# Designing a minibinder against SprT

The target was protein SprT from Bacteroidota, possibly just one domain of it.

Target sequence: MYKLIETLRNHLPKNAIDLVYDQIVKNNIQLTITPTRKSKAGDYRPAVSGKPARISINGSLNPYGFLLVFLHELAHHITWTKYKRSVAPHGKEWKKELKKLHAELASDEIFPDDILNYLKDENRRIYASTHADIKMARTLKKYDKDLNGISIESIPENTIFKTAEGRRFKKLKKRRKNYFCLSLDNQRLYVFSPLLEVYPLN

Starting binder, 86 residues: MEQEVLEQLDELYAKYLEKSKNAKSAEEFAKYQTEYVSAFVEILDDLWQKLSEIPNMTEEEKEAILEKFTNIFMEQFADVIKEALQ

All structures and outcomes below were computed rather than measured, by predicting each complex and assessing its interface.

## Helix 3 and the target's strands

The first candidate carried Ile65Thr, and the modelled interface was essentially unchanged. Position 65, on the binder's helix 3, had no steady contact with the target as either isoleucine or threonine, which probably explains why a smaller, more polar side chain mattered so little. The starting design remained the current lead.

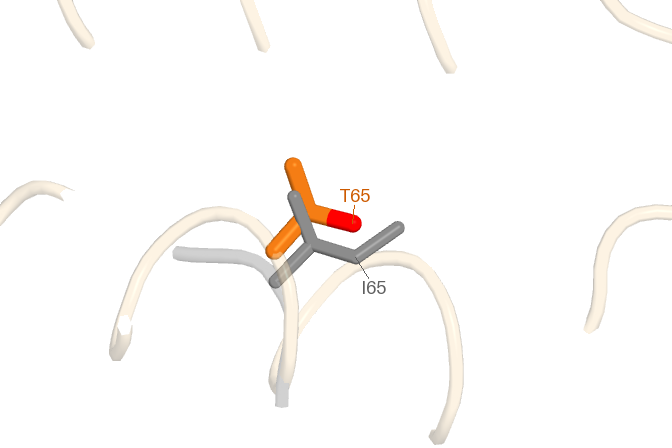
Ile65Thr, with no target residue near enough to draw; in the close-ups the old side chain is gray, the new one orange and target residues blue. Each close-up shows one of several predicted models, with close polar atoms joined by dashes; some don't hold up in repeat predictions, and the text doesn't count them.

With Glu67Asp, the modelled interface improved. The binder's Glu67, also on helix 3, had only grazed the target's Arg175, whereas the aspartate formed a salt bridge with it. Both side chains are negative, so the gain likely came from geometry: aspartate is one methylene shorter and seems to have held its carboxylate in a better place. This candidate became the current lead.

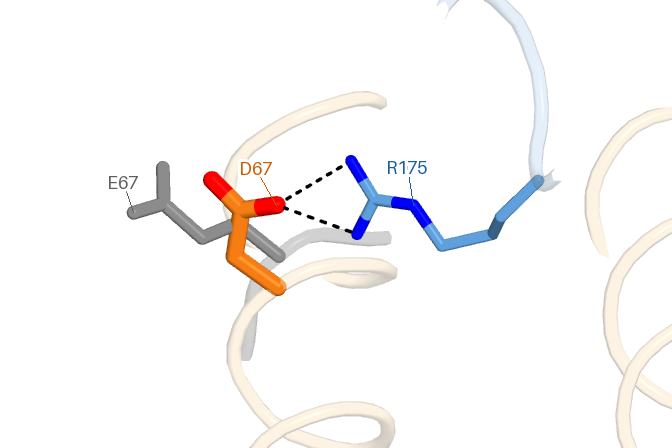
Glu67Asp beside the target's Arg175.

Met74His made the modelled interface deteriorate sharply. Met74 on helix 3 had rested against the target's Phe180 and Leu189. Histidine still reached both, but the binder's neighbouring Phe73 lost its contact with Phe180. A rigid, polar ring was probably a poor substitute for a flexible, nonpolar chain on this hydrophobic patch, so methionine stayed.

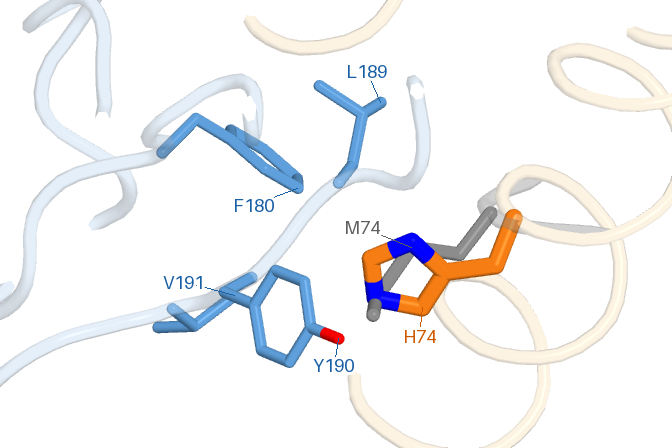
Met74His with the target's Phe180, Leu189, Tyr190 and Val191.

## Where helices 2 and 3 meet the target

Glu27Gly, Trp48Phe and Thr70Glu came together, and the modelled interface deteriorated severely. No reliable binding pose was predicted, so only the old contacts offered clues. On helix 2, Glu27 had no steady partner, while Trp48 lay against the target's Arg176. Thr70 on helix 3 had hydrogen-bonded to the target's Arg175 and packed against both it and Phe180. Shrinking the aromatic ring or putting a charge beside Phe180 could each have hurt, but the effects could not be separated. None was kept.

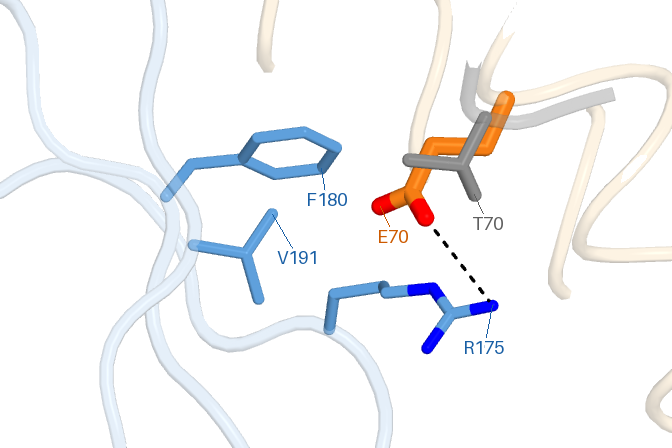
Thr70Glu with the target's Arg175, Phe180 and Val191.

A large deterioration also followed Leu44Met, Phe77Met and Ala78Ser, and the model could not place this binder with confidence. In the current lead, Leu44 on helix 2 touched the target's Arg175, Phe77 on helix 3 covered the target's Leu182 and Leu189, and Ala78 just brushed its Arg188. Losing the broad aromatic face over the leucines was a plausible cause, though untested alone. The candidate was dropped.

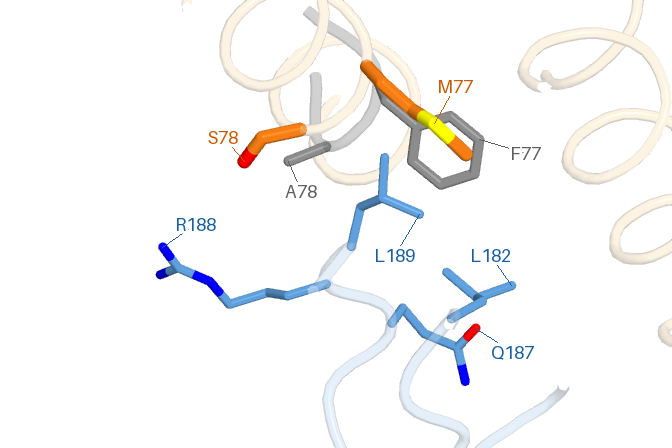
Phe77Met and Ala78Ser with the target's Leu182, Gln187, Arg188 and Leu189.

The next candidate combined Val37Pro, Glu63Gln and Glu75Leu, and its modelled interface deteriorated drastically. It had no dependable pose and was discarded. Val37 on helix 2 had nestled against the target's Leu172, Phe180 and Leu189, while Glu63 and Glu75 on helix 3 formed salt bridges with the target's Arg176 and Arg188, respectively. Proline tends to disrupt a helix, and neither glutamine nor leucine can form a salt bridge, so any of the mutations might have contributed.

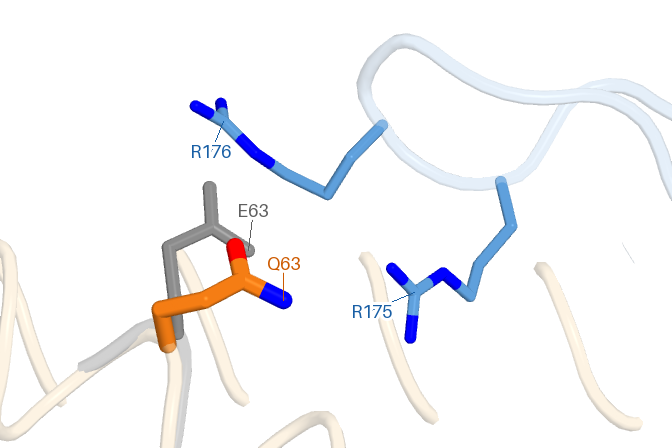
Glu63Gln with the target's Arg175 and Arg176, the variant laid onto the earlier design's pose.

## The interface rim and positions beyond it

Glu7Asn, Glu63Asp and Val80Ala together improved the modelled interface. Position 7 on helix 1 and position 80 on helix 3 had no steady target contact before or after. Asp63 kept the salt bridge that glutamate had made to the target's Arg176. The shorter acid may have fitted better, but the contacts did not explain the gain or single out a mutation. All three were carried into the current lead.

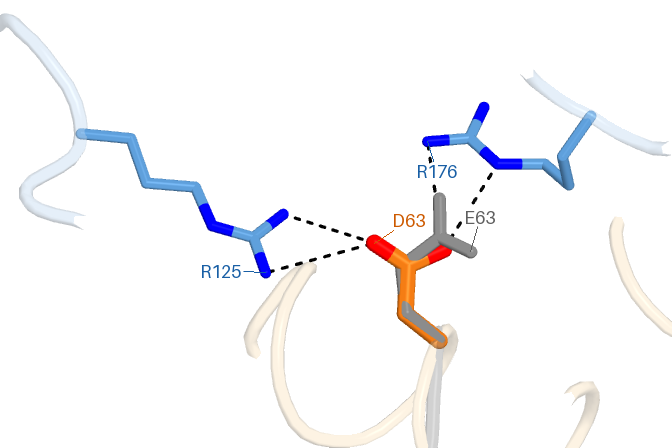
Glu63Asp with the target's Arg125 and Arg176, the old binder laid onto the new pose.

Lys31Gln left the modelled interface about where it was. Neither side chain at this helix 2 position engaged the target steadily, so removing the positive charge apparently cost and gained little. The current lead kept its lysine.

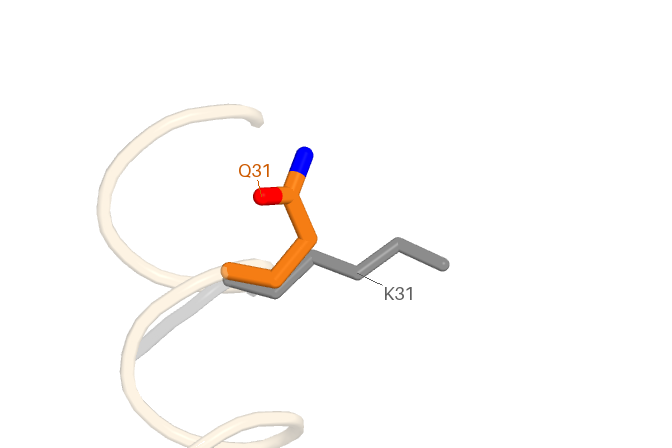
Lys31Gln, with no target residue close enough to be drawn.

Nor did Glu83Lys make an appreciable difference. Position 83, near the end of helix 3, had no lasting target contact with either charge. Even a charge reversal seemed tolerable without a nearby partner, but it was not adopted.

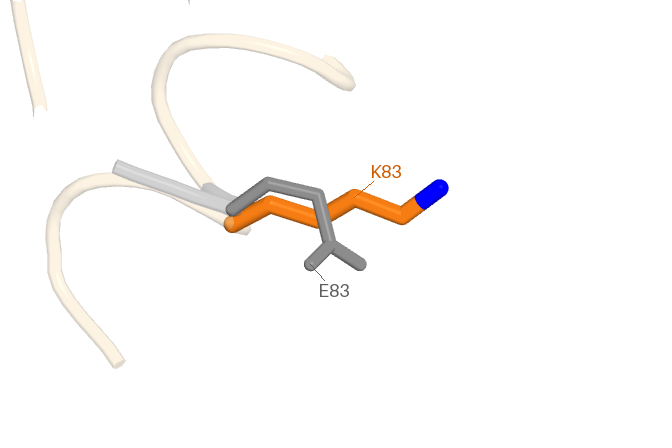
Glu83Lys, with no target residue within drawing range.

The modelled interface improved with Leu44Gly and Ile81Thr. Glycine gave up the packing of Leu44 against the target's Arg175, and Thr81 on helix 3 only skimmed the target's Gln187, as isoleucine had. The gains appeared elsewhere: the binder's Gln33 formed a hydrogen bond to Gln187, and its Leu66 now packed against Arg175. Smaller side chains may have let the helices settle differently, although glycine usually costs helix stability and neither mutation was tested alone. This pair joined the current lead.

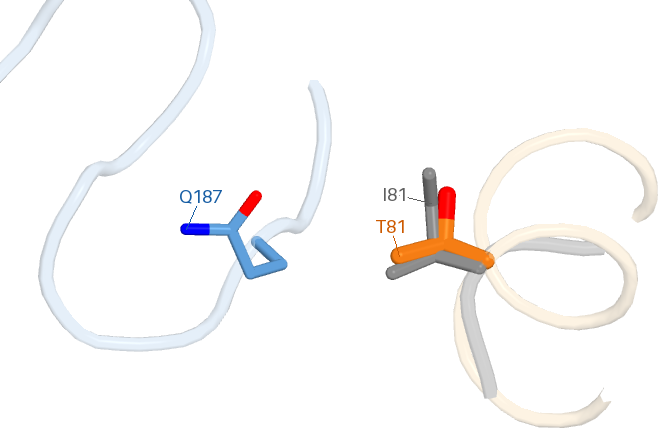
Ile81Thr beside the target's Gln187, the old binder laid onto the new pose.

## Around the target's Arg175 and Arg176

When Val37Thr was paired with Asp67Gln, the modelled interface deteriorated. The binder's Thr37 still touched the target's Leu172 and Phe180 but no longer Leu189. Gln67 replaced the salt bridge to the target's Arg175 with a hydrogen bond, and the binder's Leu66 lost its packing on that arginine. Threonine trades one of valine's methyl groups for a hydroxyl and glutamine is uncharged, so both the hydrophobic and the electrostatic match may have suffered. Neither was retained.

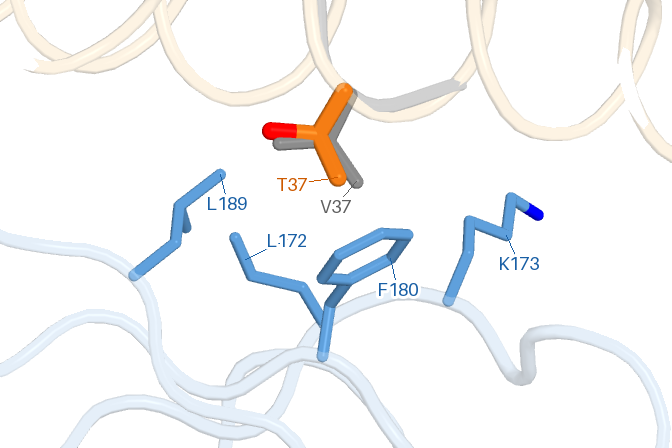
Val37Thr with the target's Leu172, Lys173, Phe180 and Leu189.

Trp48Tyr with Asp67Arg likewise brought a deterioration. The binder's Tyr48 preserved the packing against the target's Arg176 and added a hydrogen bond to it. Arg67, however, made no steady contact, so the salt bridge to the target's Arg175 disappeared, as did the packing of the binder's Leu66 there. Putting a positive charge next to an arginine was the likelier problem, but tyrosine's own effect remained unknown. The current lead stood.

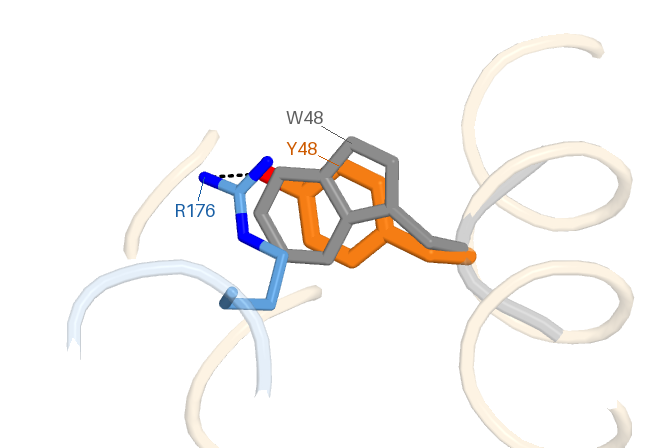
Trp48Tyr beside the target's Arg176.

## The face formed by Phe180 and Leu189, and its charged edges

Another candidate introduced Phe73Leu, Met74Leu and Ala78Asp on helix 3, and the modelled interface deteriorated. Leu73 kept phenylalanine's contacts with the target's Phe180 and Leu189. Met74 by now spanned the target's Phe180, Leu189 and Val191, but the shorter, branched leucine missed Phe180. Asp78 turned simple packing on the target's Arg188 into a salt bridge, and the binder's Val41 gained contact with the target's Lys173. Those additions apparently did not make up for thinner coverage of Phe180, and the set was rejected.

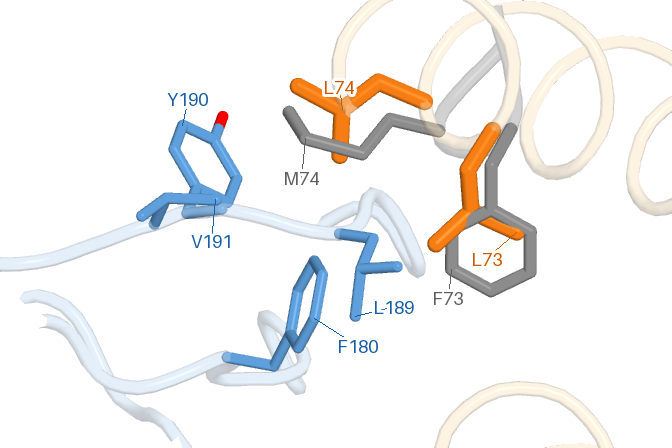
Met74Leu and Phe73Leu with the target's Phe180, Leu189, Tyr190 and Val191.

Val41His, Asp67Asn and Glu75Asp caused a steep deterioration, with no trustworthy pose predicted. Val41 on helix 2 had sat against the target's Phe180, where histidine would be bulkier and more polar. Asparagine removed the charge with which the binder's Asp67 paired with Arg175, and Asp75 might have been too short to maintain glutamate's bridge to the target's Arg188. The blame could not be divided, and none went forward.

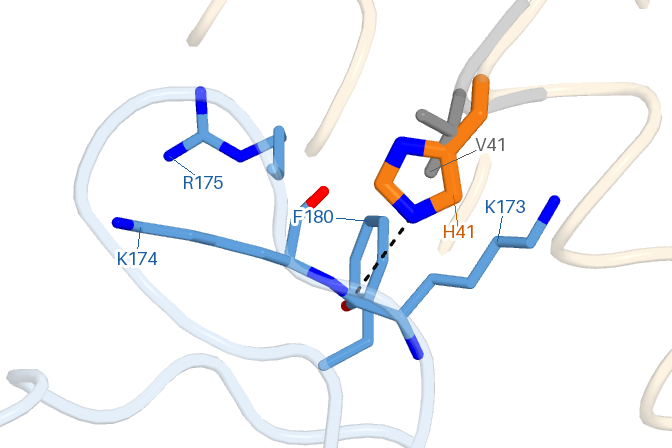
Val41His with the target's Lys173, Lys174, Arg175 and Phe180.

With Glu75Lys and Phe77Tyr, the modelled interface deteriorated. The binder's Lys75 had no steady partner, ending the salt bridge to the target's Arg188, while Tyr77 covered the target's Leu182 and Leu189 as phenylalanine had. The binder's Met74 picked up the target's Tyr190, but the hydrogen bond from its Gln33 to Gln187 was lost. The charge reversal was the more obvious suspect, though the added hydroxyl could also have mattered. The current lead was unchanged.

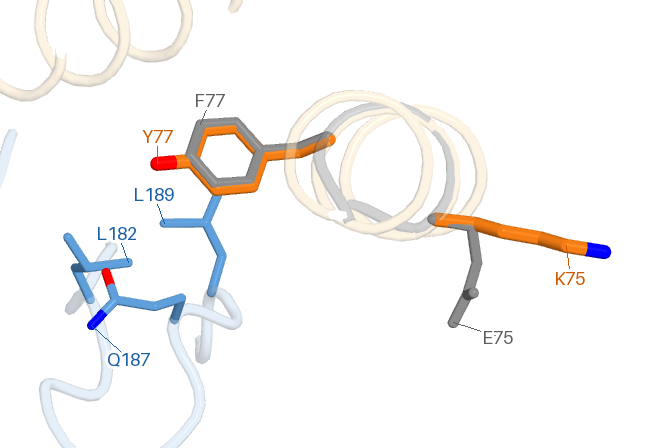
Phe77Tyr and Glu75Lys with the target's Leu182, Gln187 and Leu189, the old binder laid onto the new pose.

On its own, Val37Glu made the modelled interface deteriorate dramatically. The model found no convincing placement for the binder. Valine had fitted against the target's Leu172, Phe180 and Leu189, and a longer, charged side chain there would probably have had to shed water without finding a compensating partner. Valine was retained.

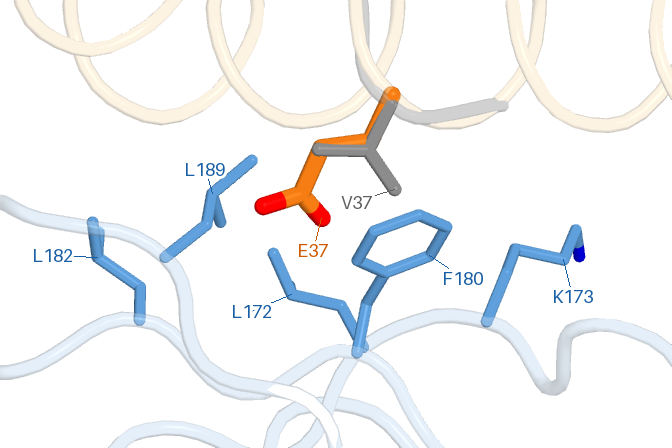
Val37Glu with the target's Leu172, Lys173, Phe180, Leu182 and Leu189, the variant laid onto the earlier design's pose.

Deterioration also came with Glu59Arg and Met74Gln. Glu59 on helix 3 had only a marginal contact with the target's Arg176 by this stage, and arginine put a like charge near both Arg176 and Lys177. The binder's Gln74 hydrogen-bonded to the backbone of the target's Leu189 but gave up methionine's packing on Phe180, Leu189 and Val191. Repulsion and lost hydrophobic contact may both have contributed, and the pair was set aside.

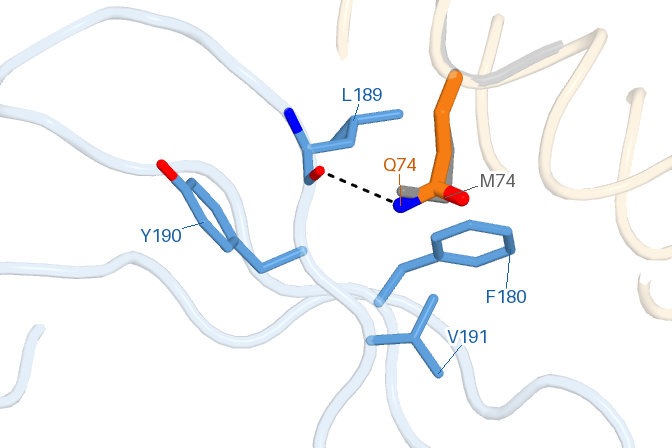
Met74Gln with the target's Phe180, Leu189, Tyr190 and Val191.

Val37Ile was tried alone, and the modelled interface deteriorated. Isoleucine touched the same target residues as valine: Leu172, Phe180 and Leu189. Elsewhere, the binder's Met74 gained contact with the target's Tyr190, while its Gln33 lost the hydrogen bond to Gln187. The extra carbon may have nudged the binder out of position, suggesting that this site selected for size as well as hydrophobicity. The mutation was not kept.

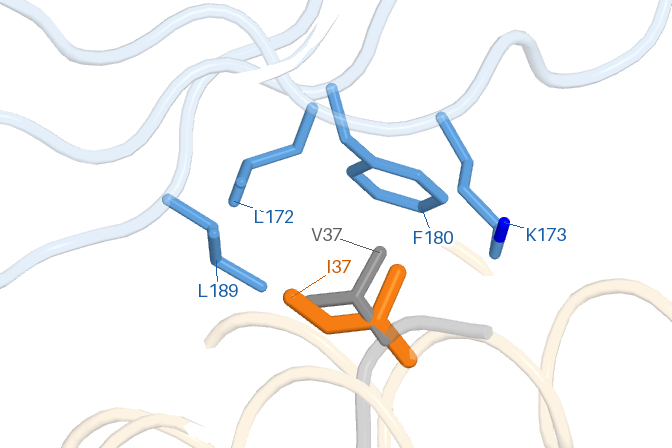
Val37Ile with the target's Leu172, Lys173, Phe180 and Leu189.

## The whole interface

The best design overall carried Glu7Asn, Leu44Gly, Glu63Asp, Glu67Asp, Val80Ala and Ile81Thr. Its modelled interface was confidently predicted and greatly improved over the start.

Final sequence: MEQEVLNQLDELYAKYLEKSKNAKSAEEFAKYQTEYVSAFVEIGDDLWQKLSEIPNMTEEEKDAILDKFTNIFMEQFADATKEALQ

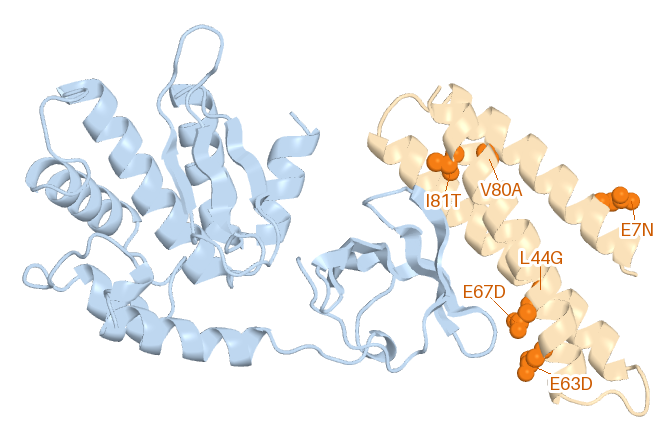
The whole final complex, with the target pale blue, the binder pale orange and side chains that differ from the start as orange spheres.

The predictions favored a nonpolar face on binder helices 2 and 3, centred on the target's Phe180 and Leu189. The binder's Val37, Phe40, Val41, Phe73, Met74 and Phe77 supplied it, with Thr70 bridging to the target's Arg175. The clearest preferences were a small, branched hydrophobe at 37 and a long, flexible one at 74. Aromatics at 73 and 77 also looked worth keeping, although they were only changed in combination.

Around that face, the models favored acids opposite the target's arginines, especially Asp67 for Arg175 and, on less direct evidence, Glu75 for Arg188. The binder's Trp48 and Leu66 packed against Arg176, its Ala78 against Arg188 and its Ser38 against Lys173, while Gln33 hydrogen-bonded to the target's Gln187. Binder positions 31, 65 and 83 tolerated the changes tried.

The predictions argued against polar or charged groups on the hydrophobic face, extra bulk at 37, and removing the acids at 67 and 75 or placing positive charges near the target's arginines. A new hydrogen bond or salt bridge did not rescue candidates that also gave up packing on Phe180.